Biochemist: How does a small helical binder grip a surface where greasy side chains lie among charged ones? The target is a YdhG-like domain-containing protein from Gammaproteobacteria.

Target sequence: MVQLKTQENDASVLEFLNTVANKTRQKDSLVVTELMAKASLERAKMWGGSIIGFGKHHYKYADGRDANICKIGFSPRANSLVFYLGNFEHRQALLNRLGKHRVSGSNGVGCLYINKLDDIDLPVLEEIFNNAFHHSKH

Starting minibinder: MKVDPEKATKKQLIELVKILAKKADEQGTFAGAMYADLAKDELKNPNISKKELGEIYLNLIFVVQ

Predicted structure:
């Protein structure tokens, strides 16, 4: 049976964040963790080896397979913070107010990339997390 | 069209992962975007194992519609 290999697990989020070599990114990741926890009222959980996720969405595919995925999450990378937020209400308007960022992928669901929190308006990012968690089009 | 990742070569898996990551990214879903990003990041590791590539491949096969 084919099954997703990236799963929610019990590995310590704090221990993972301590491995982030860039100190600014490590500090920013702690802030993001707090803001996503506040927005979601969920505990931070590791998903695979590098994703910090909040909430759980269960879905089924046509062939009968099912899977869980976090509702929102992020990953500290070598050169950026990567956010998994999906399509949510007012996405483009909020991104236009956010500050320096980049988006990948197609048409309203691409990942959001931020170098550091000093580059963006943190209240806007918090509003983005709230909308992505509560008003997502998953 | 599924390939058994245990029987593919490492080079074959790298190419399949690149193709599937592009498809996952373009389909416009949360899962597709997330798994495309993970795959692209993992491919930056020149020492990635065949086992790791197989797992990435299976995740991408799972999420591509």
């Amino acid at each position: 049976m084919v099954q997703l290999k990236t799963q929610e697990n019990d590995a310590s989020v704090l221990e993972f964040l301590n491995t982030v070599a860039n100190k600014t990114r490590q500090k920013d990741s702690l802030v993001v963790t707090e803001l996503m926890a506040k927005a979601s009222l969920e505990r931070a959980k590791m998903w695979g080896g590098s994703i910090i996720g909040f909430g759980k969405h269960h879905y089924k595919y046509a062939d009968g397979r099912d899977a869980n995925i976090c509702k929102i999450g992020f990953s500290p990378r070598a050169n950026s913070l990567v956010f998994y937020l999906g399509n949510f209400e007012h996405r483009q308007a909020l991104l236009n107010r956010l500050g320096k960022h980049r988006v990948s992928g197609s048409n309203g669901v691409g990942c959001l990339y931020i170098n550091k929190l000093d580059d963006i308006d943190l209240p806007v990012l918090e509003e983005i997390f709230n909308n992505a968690f509560h008003h997502s089009k998953h | 069209m599924k390939v058994d990742p245990e029987k593919a070569t490492k080079k074959q898996l790298i190419e399949l992962v690149k193709i599937l990551a592009k498809k996952a990214d373009e389909q416009g879903t949360f899962a597709g975007a997330m798994y495309a990003d993970l795959a692209k990041d993992e491919l930056k590791n020149p020492n990635i194992s065949k086992k790791e590539l197989g797992e990435i491949y299976l995740n991408l096969i799972f999420v591509v519609q």

Structural biologist: It has to cover the nonpolar strands while offering partners to nearby polar groups, mainly using its second and third helices. All structures and binding effects here are computed, not measured. Each round is compared with the template, the best design so far.

Biochemist: Take M34F. The binder's M34, in helix 2, rests against target I51, I69 and Y84.

Structural biologist: Predicted affinity falls sharply, and no reliable pose emerges. A rigid ring may not fit where flexible methionine does.

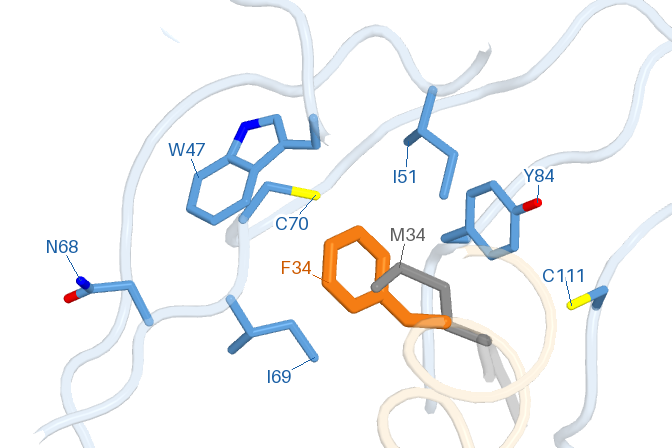
M34F near target I51, I69 and Y84, with the old side chain gray, the new one orange and target residues blue. Here and below, any dashes link polar atoms that lie close in one sampled model; the description keeps to bonds found in a majority of the models.

Biochemist: And G28F, at a loop glycine that grazes target V109?

Structural biologist: It ranks about the same. The ring reaches target S106 and N107, polar partners that probably offer it little.

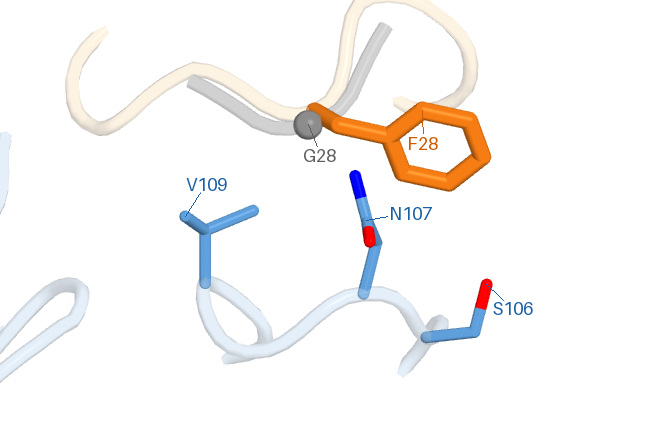
G28F with target S106, N107 and V109.

Biochemist: What about D37L+D41N in helix 2? Both aspartates pair with target R77, and D37 hydrogen-bonds to target Y84 and Y113.

Structural biologist: The pair is computed to be strongly unfavorable, leaving the pose uncertain. Losing both charges beside the arginine is a plausible cause, though the edits cannot be separated.

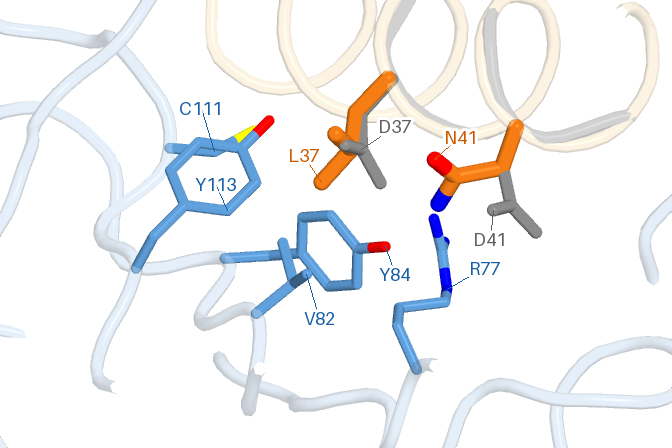
D37L+D41N laid onto the earlier pose, with target R77, Y84 and Y113.

Biochemist: A31E changes a helix 2 alanine that hardly reaches target Y59 and I69.

Structural biologist: Predicted affinity rises, and A31E enters the template. The glutamate lies against target Y59 and hydrogen-bonds to target Y61, apparently supplying reach and an acceptor that alanine lacks. Binder E26 also gains a backbone hydrogen bond to target N107.

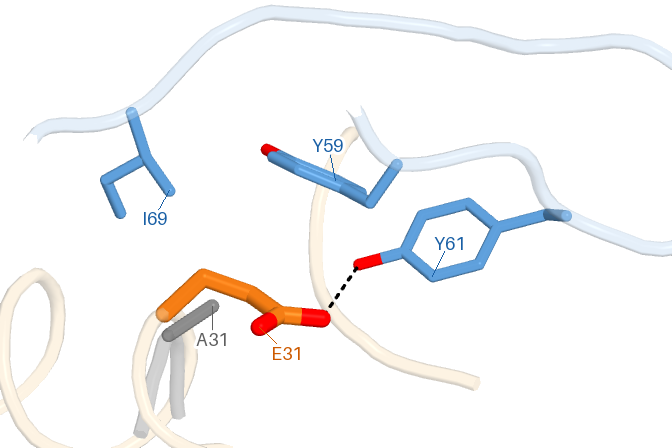
A31E with target Y59, Y61 and I69.

Biochemist: Next is L38M+Q65N. L38 in helix 2 touches target I51, and the terminal Q65 touches target Y61.

Structural biologist: This ranks far worse. M38 still meets I51, but N65 holds no stable contact, and binder D37 stops packing against target Y84. Either edit could be responsible.

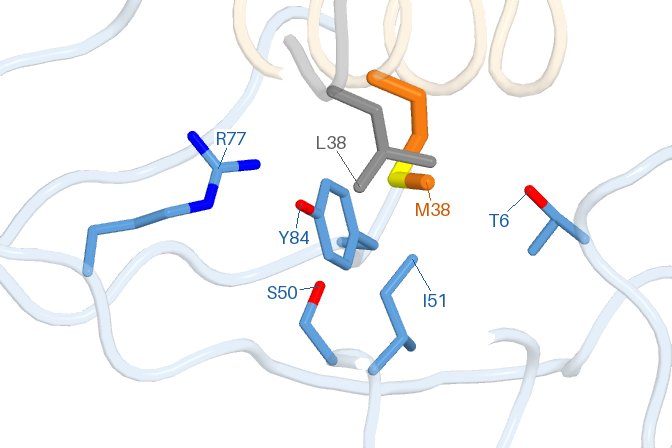
L38M with target T6, I51, R77 and Y84.

Biochemist: And Q65I, at that same contact with target Y61?

Structural biologist: Predicted affinity holds steady. Isoleucine also leans on the ring, suggesting the amide is dispensable.

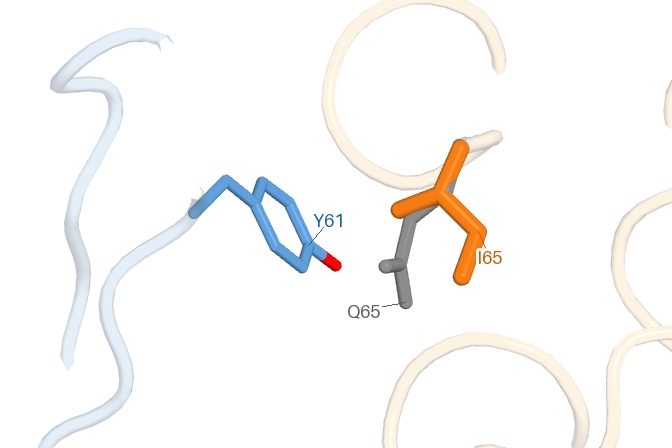
Q65I with target Y61.

Biochemist: What of A33Q? This helix 2 alanine brushes target V109, G110 and C111.

Structural biologist: It is predicted to destabilize the complex. Glutamine hydrogen-bonds to the target backbone at N107 and G110, and binder D25 gains contacts too, so the contacts don't explain the loss.

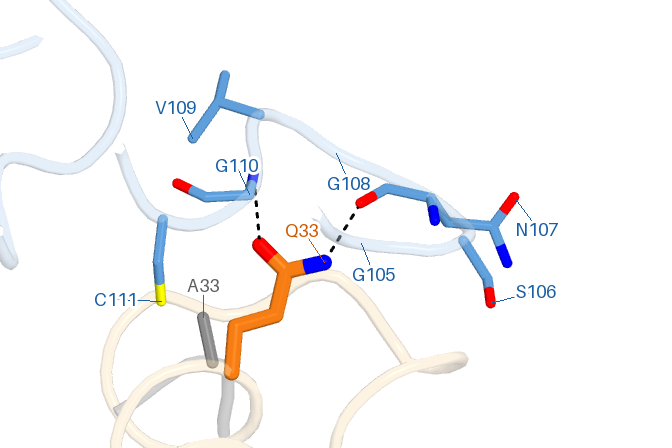
A33Q with the target stretch from G105 to C111.

Biochemist: L38F puts a ring where leucine meets target I51.

Structural biologist: That is computed to be unfavorable. The ring contacts target R77 instead, and binder D37 loses its hydrogen bond and packing with target Y84. The bulk may disturb that neighboring network.

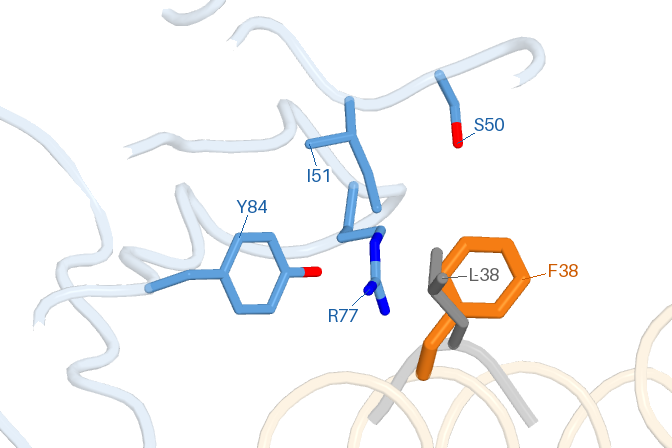
L38F with target I51, R77 and Y84.

Biochemist: How does M34Q fare, replacing the methionine against target I51, I69 and Y84?

Structural biologist: Predicted affinity falls steeply, with no dependable pose. Glutamine is similar in size, so burying a polar amide there is the likely cost.

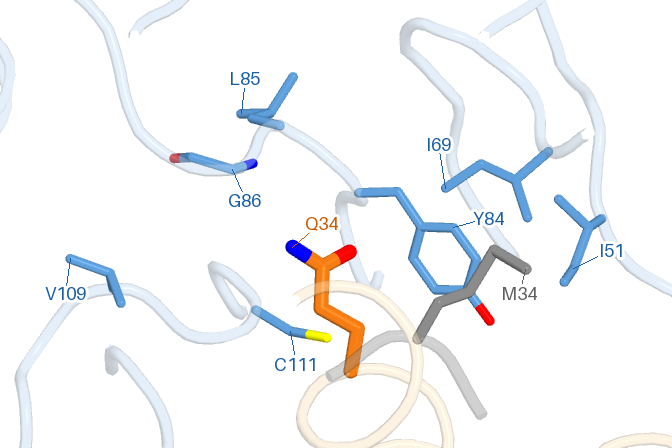
M34Q with target I51, I69 and Y84.

Biochemist: Consider Y35F+N59T. Y35 in helix 2 touches target L4 and T6, bonding to T6's backbone. N59 in helix 3 touches target L4 and K5, and hydrogen-bonds to K5 and T6.

Structural biologist: Together they rank worse. F35 keeps its packing and adds target I69, while T59 retains only the K5 backbone bond. Losing the bonds to T6 may matter, but neither edit is isolated.

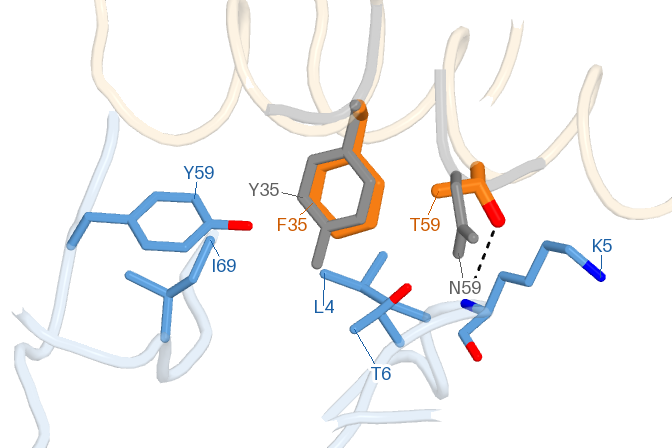
Y35F+N59T with target L4, K5, T6 and I69.

Biochemist: D25E lengthens a helix 1 aspartate that skims target S104, G105 and N107.

Structural biologist: The edit is predicted to stabilize the complex and joins the template. E25's backbone now hydrogen-bonds to target N107, while binder E26 loses its equivalent bond. That exchange doesn't clearly explain the gain.

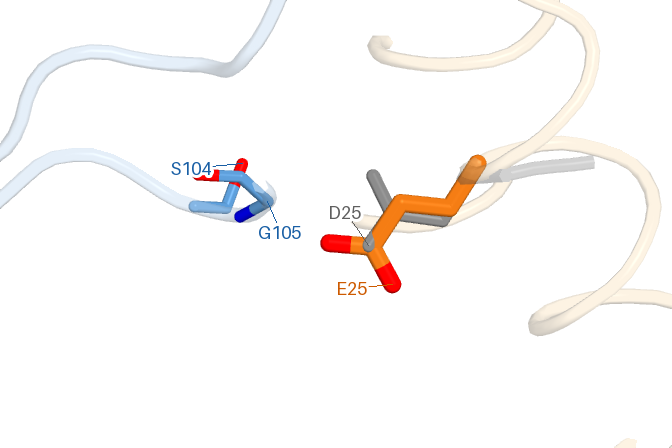
D25E with target S104 and G105.

Biochemist: Then D37R+Q65S? D37 engages target R77, Y84, C111 and Y113, and Q65 touches target Y61.

Structural biologist: They rank much worse, and the binder cannot be placed reliably. Repulsion from R77 is plausible, although Q65S may contribute.

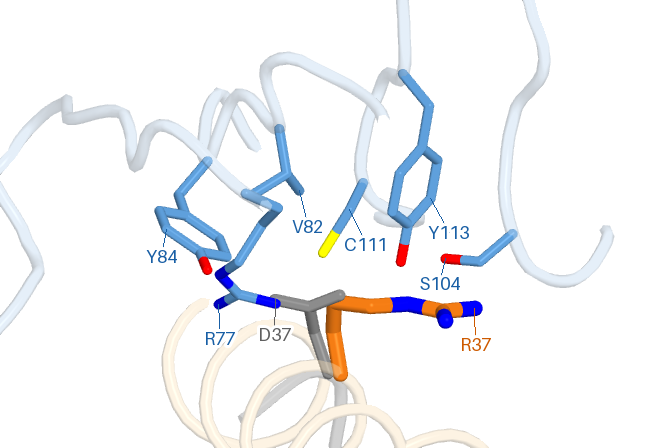
D37R laid onto the earlier pose, with target R77, Y84 and Y113.

Biochemist: E26D shortens a helix 1 glutamate at the fringe of target N107.

Structural biologist: It is computed to be neutral. Aspartate makes equally little contact, so length probably matters little here.

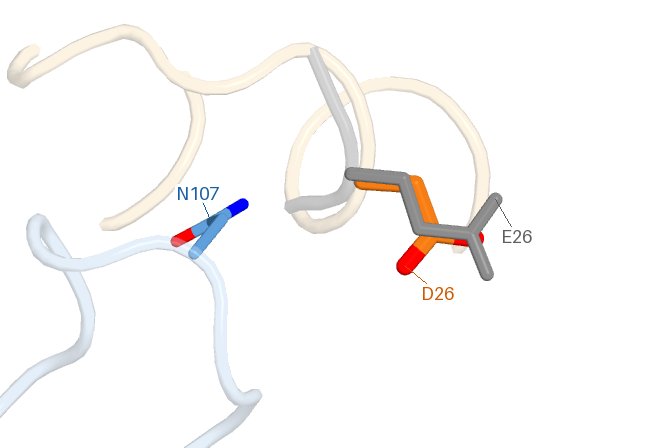
E26D with target N107.

Biochemist: What about L38E+N59Q? L38 touches target I51, while N59 touches target L4 and K5 and bonds to K5's backbone.

Structural biologist: Predicted affinity rises, and both enter the template. E38 keeps the I51 contact, forms a salt bridge with target K5 and hydrogen-bonds to target T6. Q59 retains asparagine's contacts and bonds to T6's backbone and side chain. Both seem to secure the target's N-terminal segment, so neither gets sole credit.

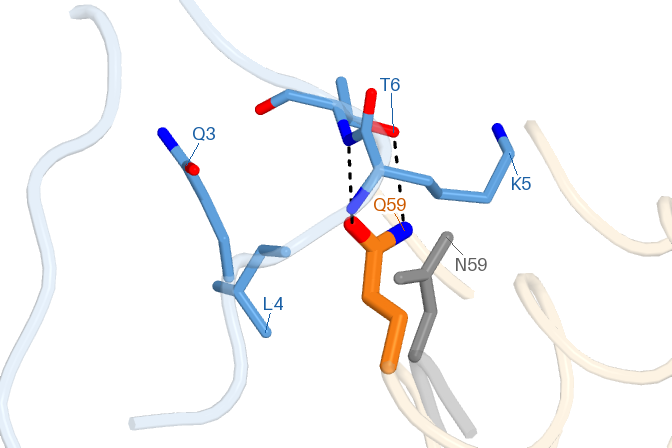
N59Q with target Q3, L4, K5 and T6.

Biochemist: And M34V, where methionine now contacts target I51, I69, C70 and Y84?

Structural biologist: The ranking hardly moves, so methionine stays. Valine keeps only I69 and Y84. Alongside the phenylalanine and glutamine results, this suggests the position needs a nonpolar side chain of modest bulk.

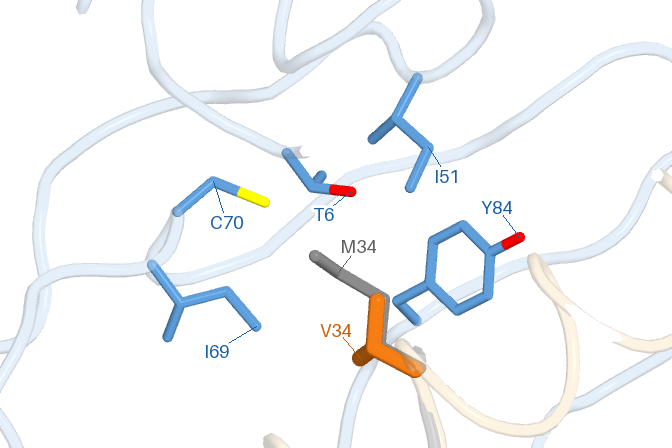
M34V with target I51, I69, C70 and Y84.

Biochemist: E38Y replaces the glutamate that engages target K5, T6 and I51.

Structural biologist: It is predicted to destabilize the complex. Tyrosine touches K5 and T6 but lacks glutamate's salt bridge and hydrogen bond. Binder E42 also loses its bridge to K5, though binder E55 gains one. An acid appears to suit this spot better than a ring.

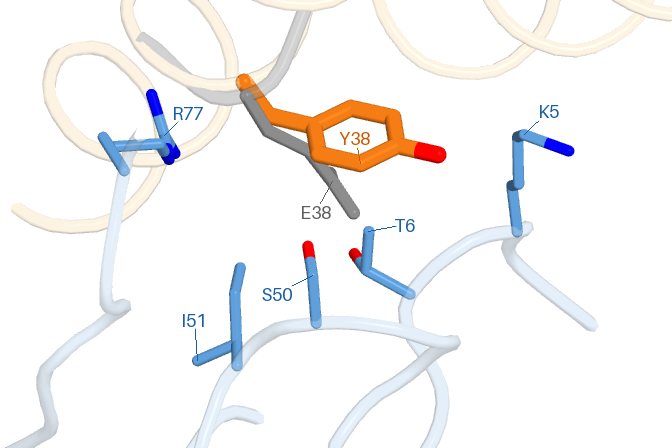
E38Y with target K5, T6 and I51.

Biochemist: What does V64E do, at a tail valine scarcely touching target R65?

Structural biologist: Predicted affinity is essentially unchanged. E64 bonds to R65 through its backbone but forms no salt bridge, so the charge seems unused.

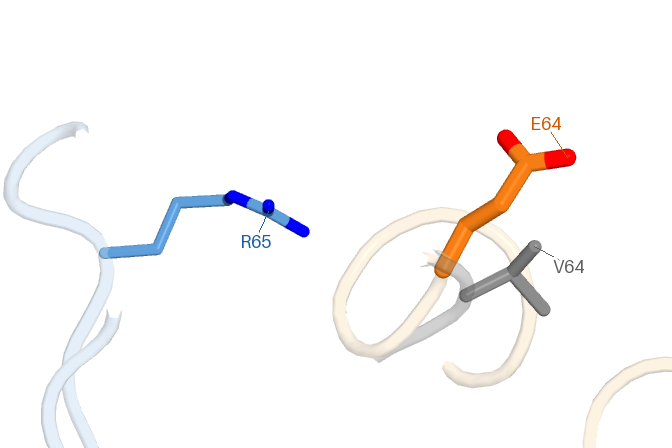
V64E with target R65.

Biochemist: I56V trims a helix 3 isoleucine lying against target K5.

Structural biologist: It ranks level with the template. Valine keeps the contact, so the extra carbon probably adds little.

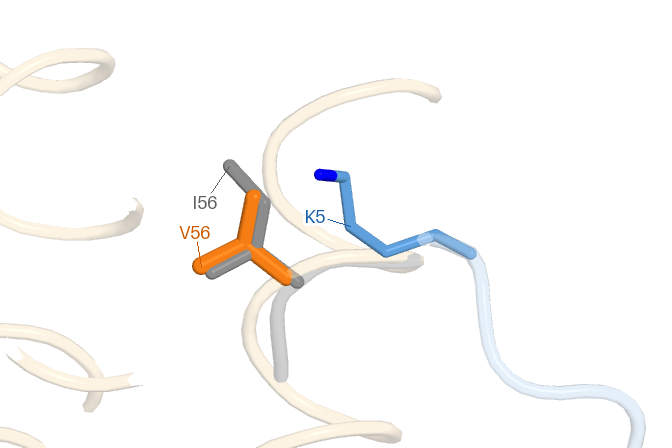
I56V with target K5.

Biochemist: And D37M? The aspartate pairs with target R77, hydrogen-bonds to target Y84 and Y113, and touches target V82 and C111.

Structural biologist: It is computed to be unfavorable. Methionine touches all five residues but makes none of those polar bonds. This single edit suggests packing cannot replace the carboxylate, consistent with both earlier pairs that removed it.

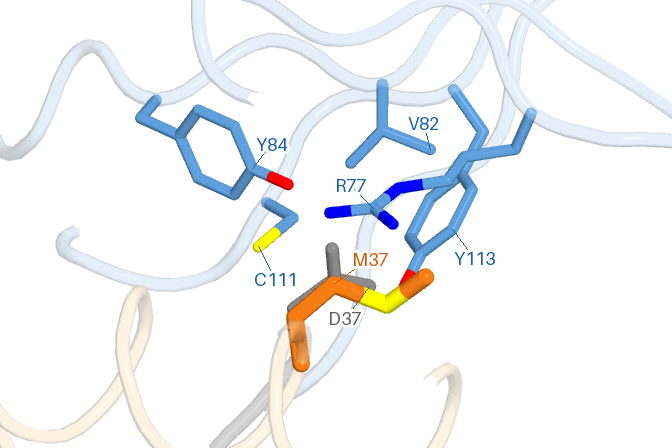
D37M with target R77, V82, Y84, C111 and Y113.

Biochemist: Which design comes out best?

Structural biologist: The one carrying D25E+A31E+L38E+N59Q. It ranks far better than the start, with a confidently predicted interface.

Final sequence: MKVDPEKATKKQLIELVKILAKKAEEQGTFEGAMYADEAKDELKNPNISKKELGEIYLQLIFVVQ

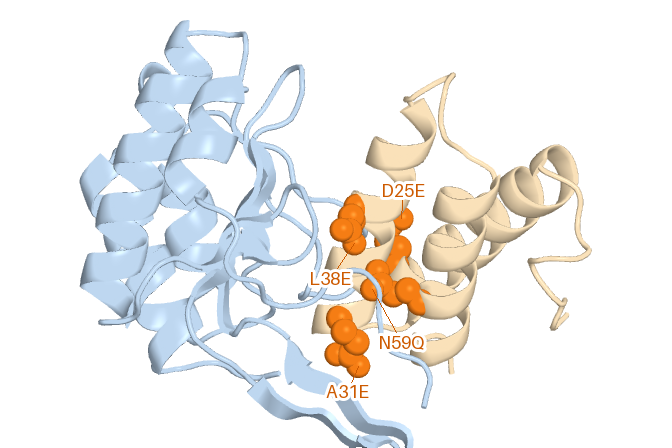
The final complex, with the target pale blue, the binder pale orange and side chains that differ from the start as orange spheres.

Biochemist: So what does this target want from a binder?

Structural biologist: The predictions favor a nonpolar center flanked by well-placed acids. Binder position 34 suits methionine or valine against target I69 and Y84. Binder F30 and F62 add broad aromatic packing, though neither is varied, and Y35 covers target L4 and T6.

Around them, the models favor D37 for target R77, Y84 and Y113, with D41 sharing the arginine, and E31 for target Y61. They also favor E38 together with Q59 at target K5 and T6, and glutamate at 25, for less clear reasons.

They disfavor phenylalanine or glutamine at 34, rings at 38, glutamine at 33 and loss of the acid at 37. The single edits at binder positions 26, 28, 56, 64 and 65 make little predicted difference.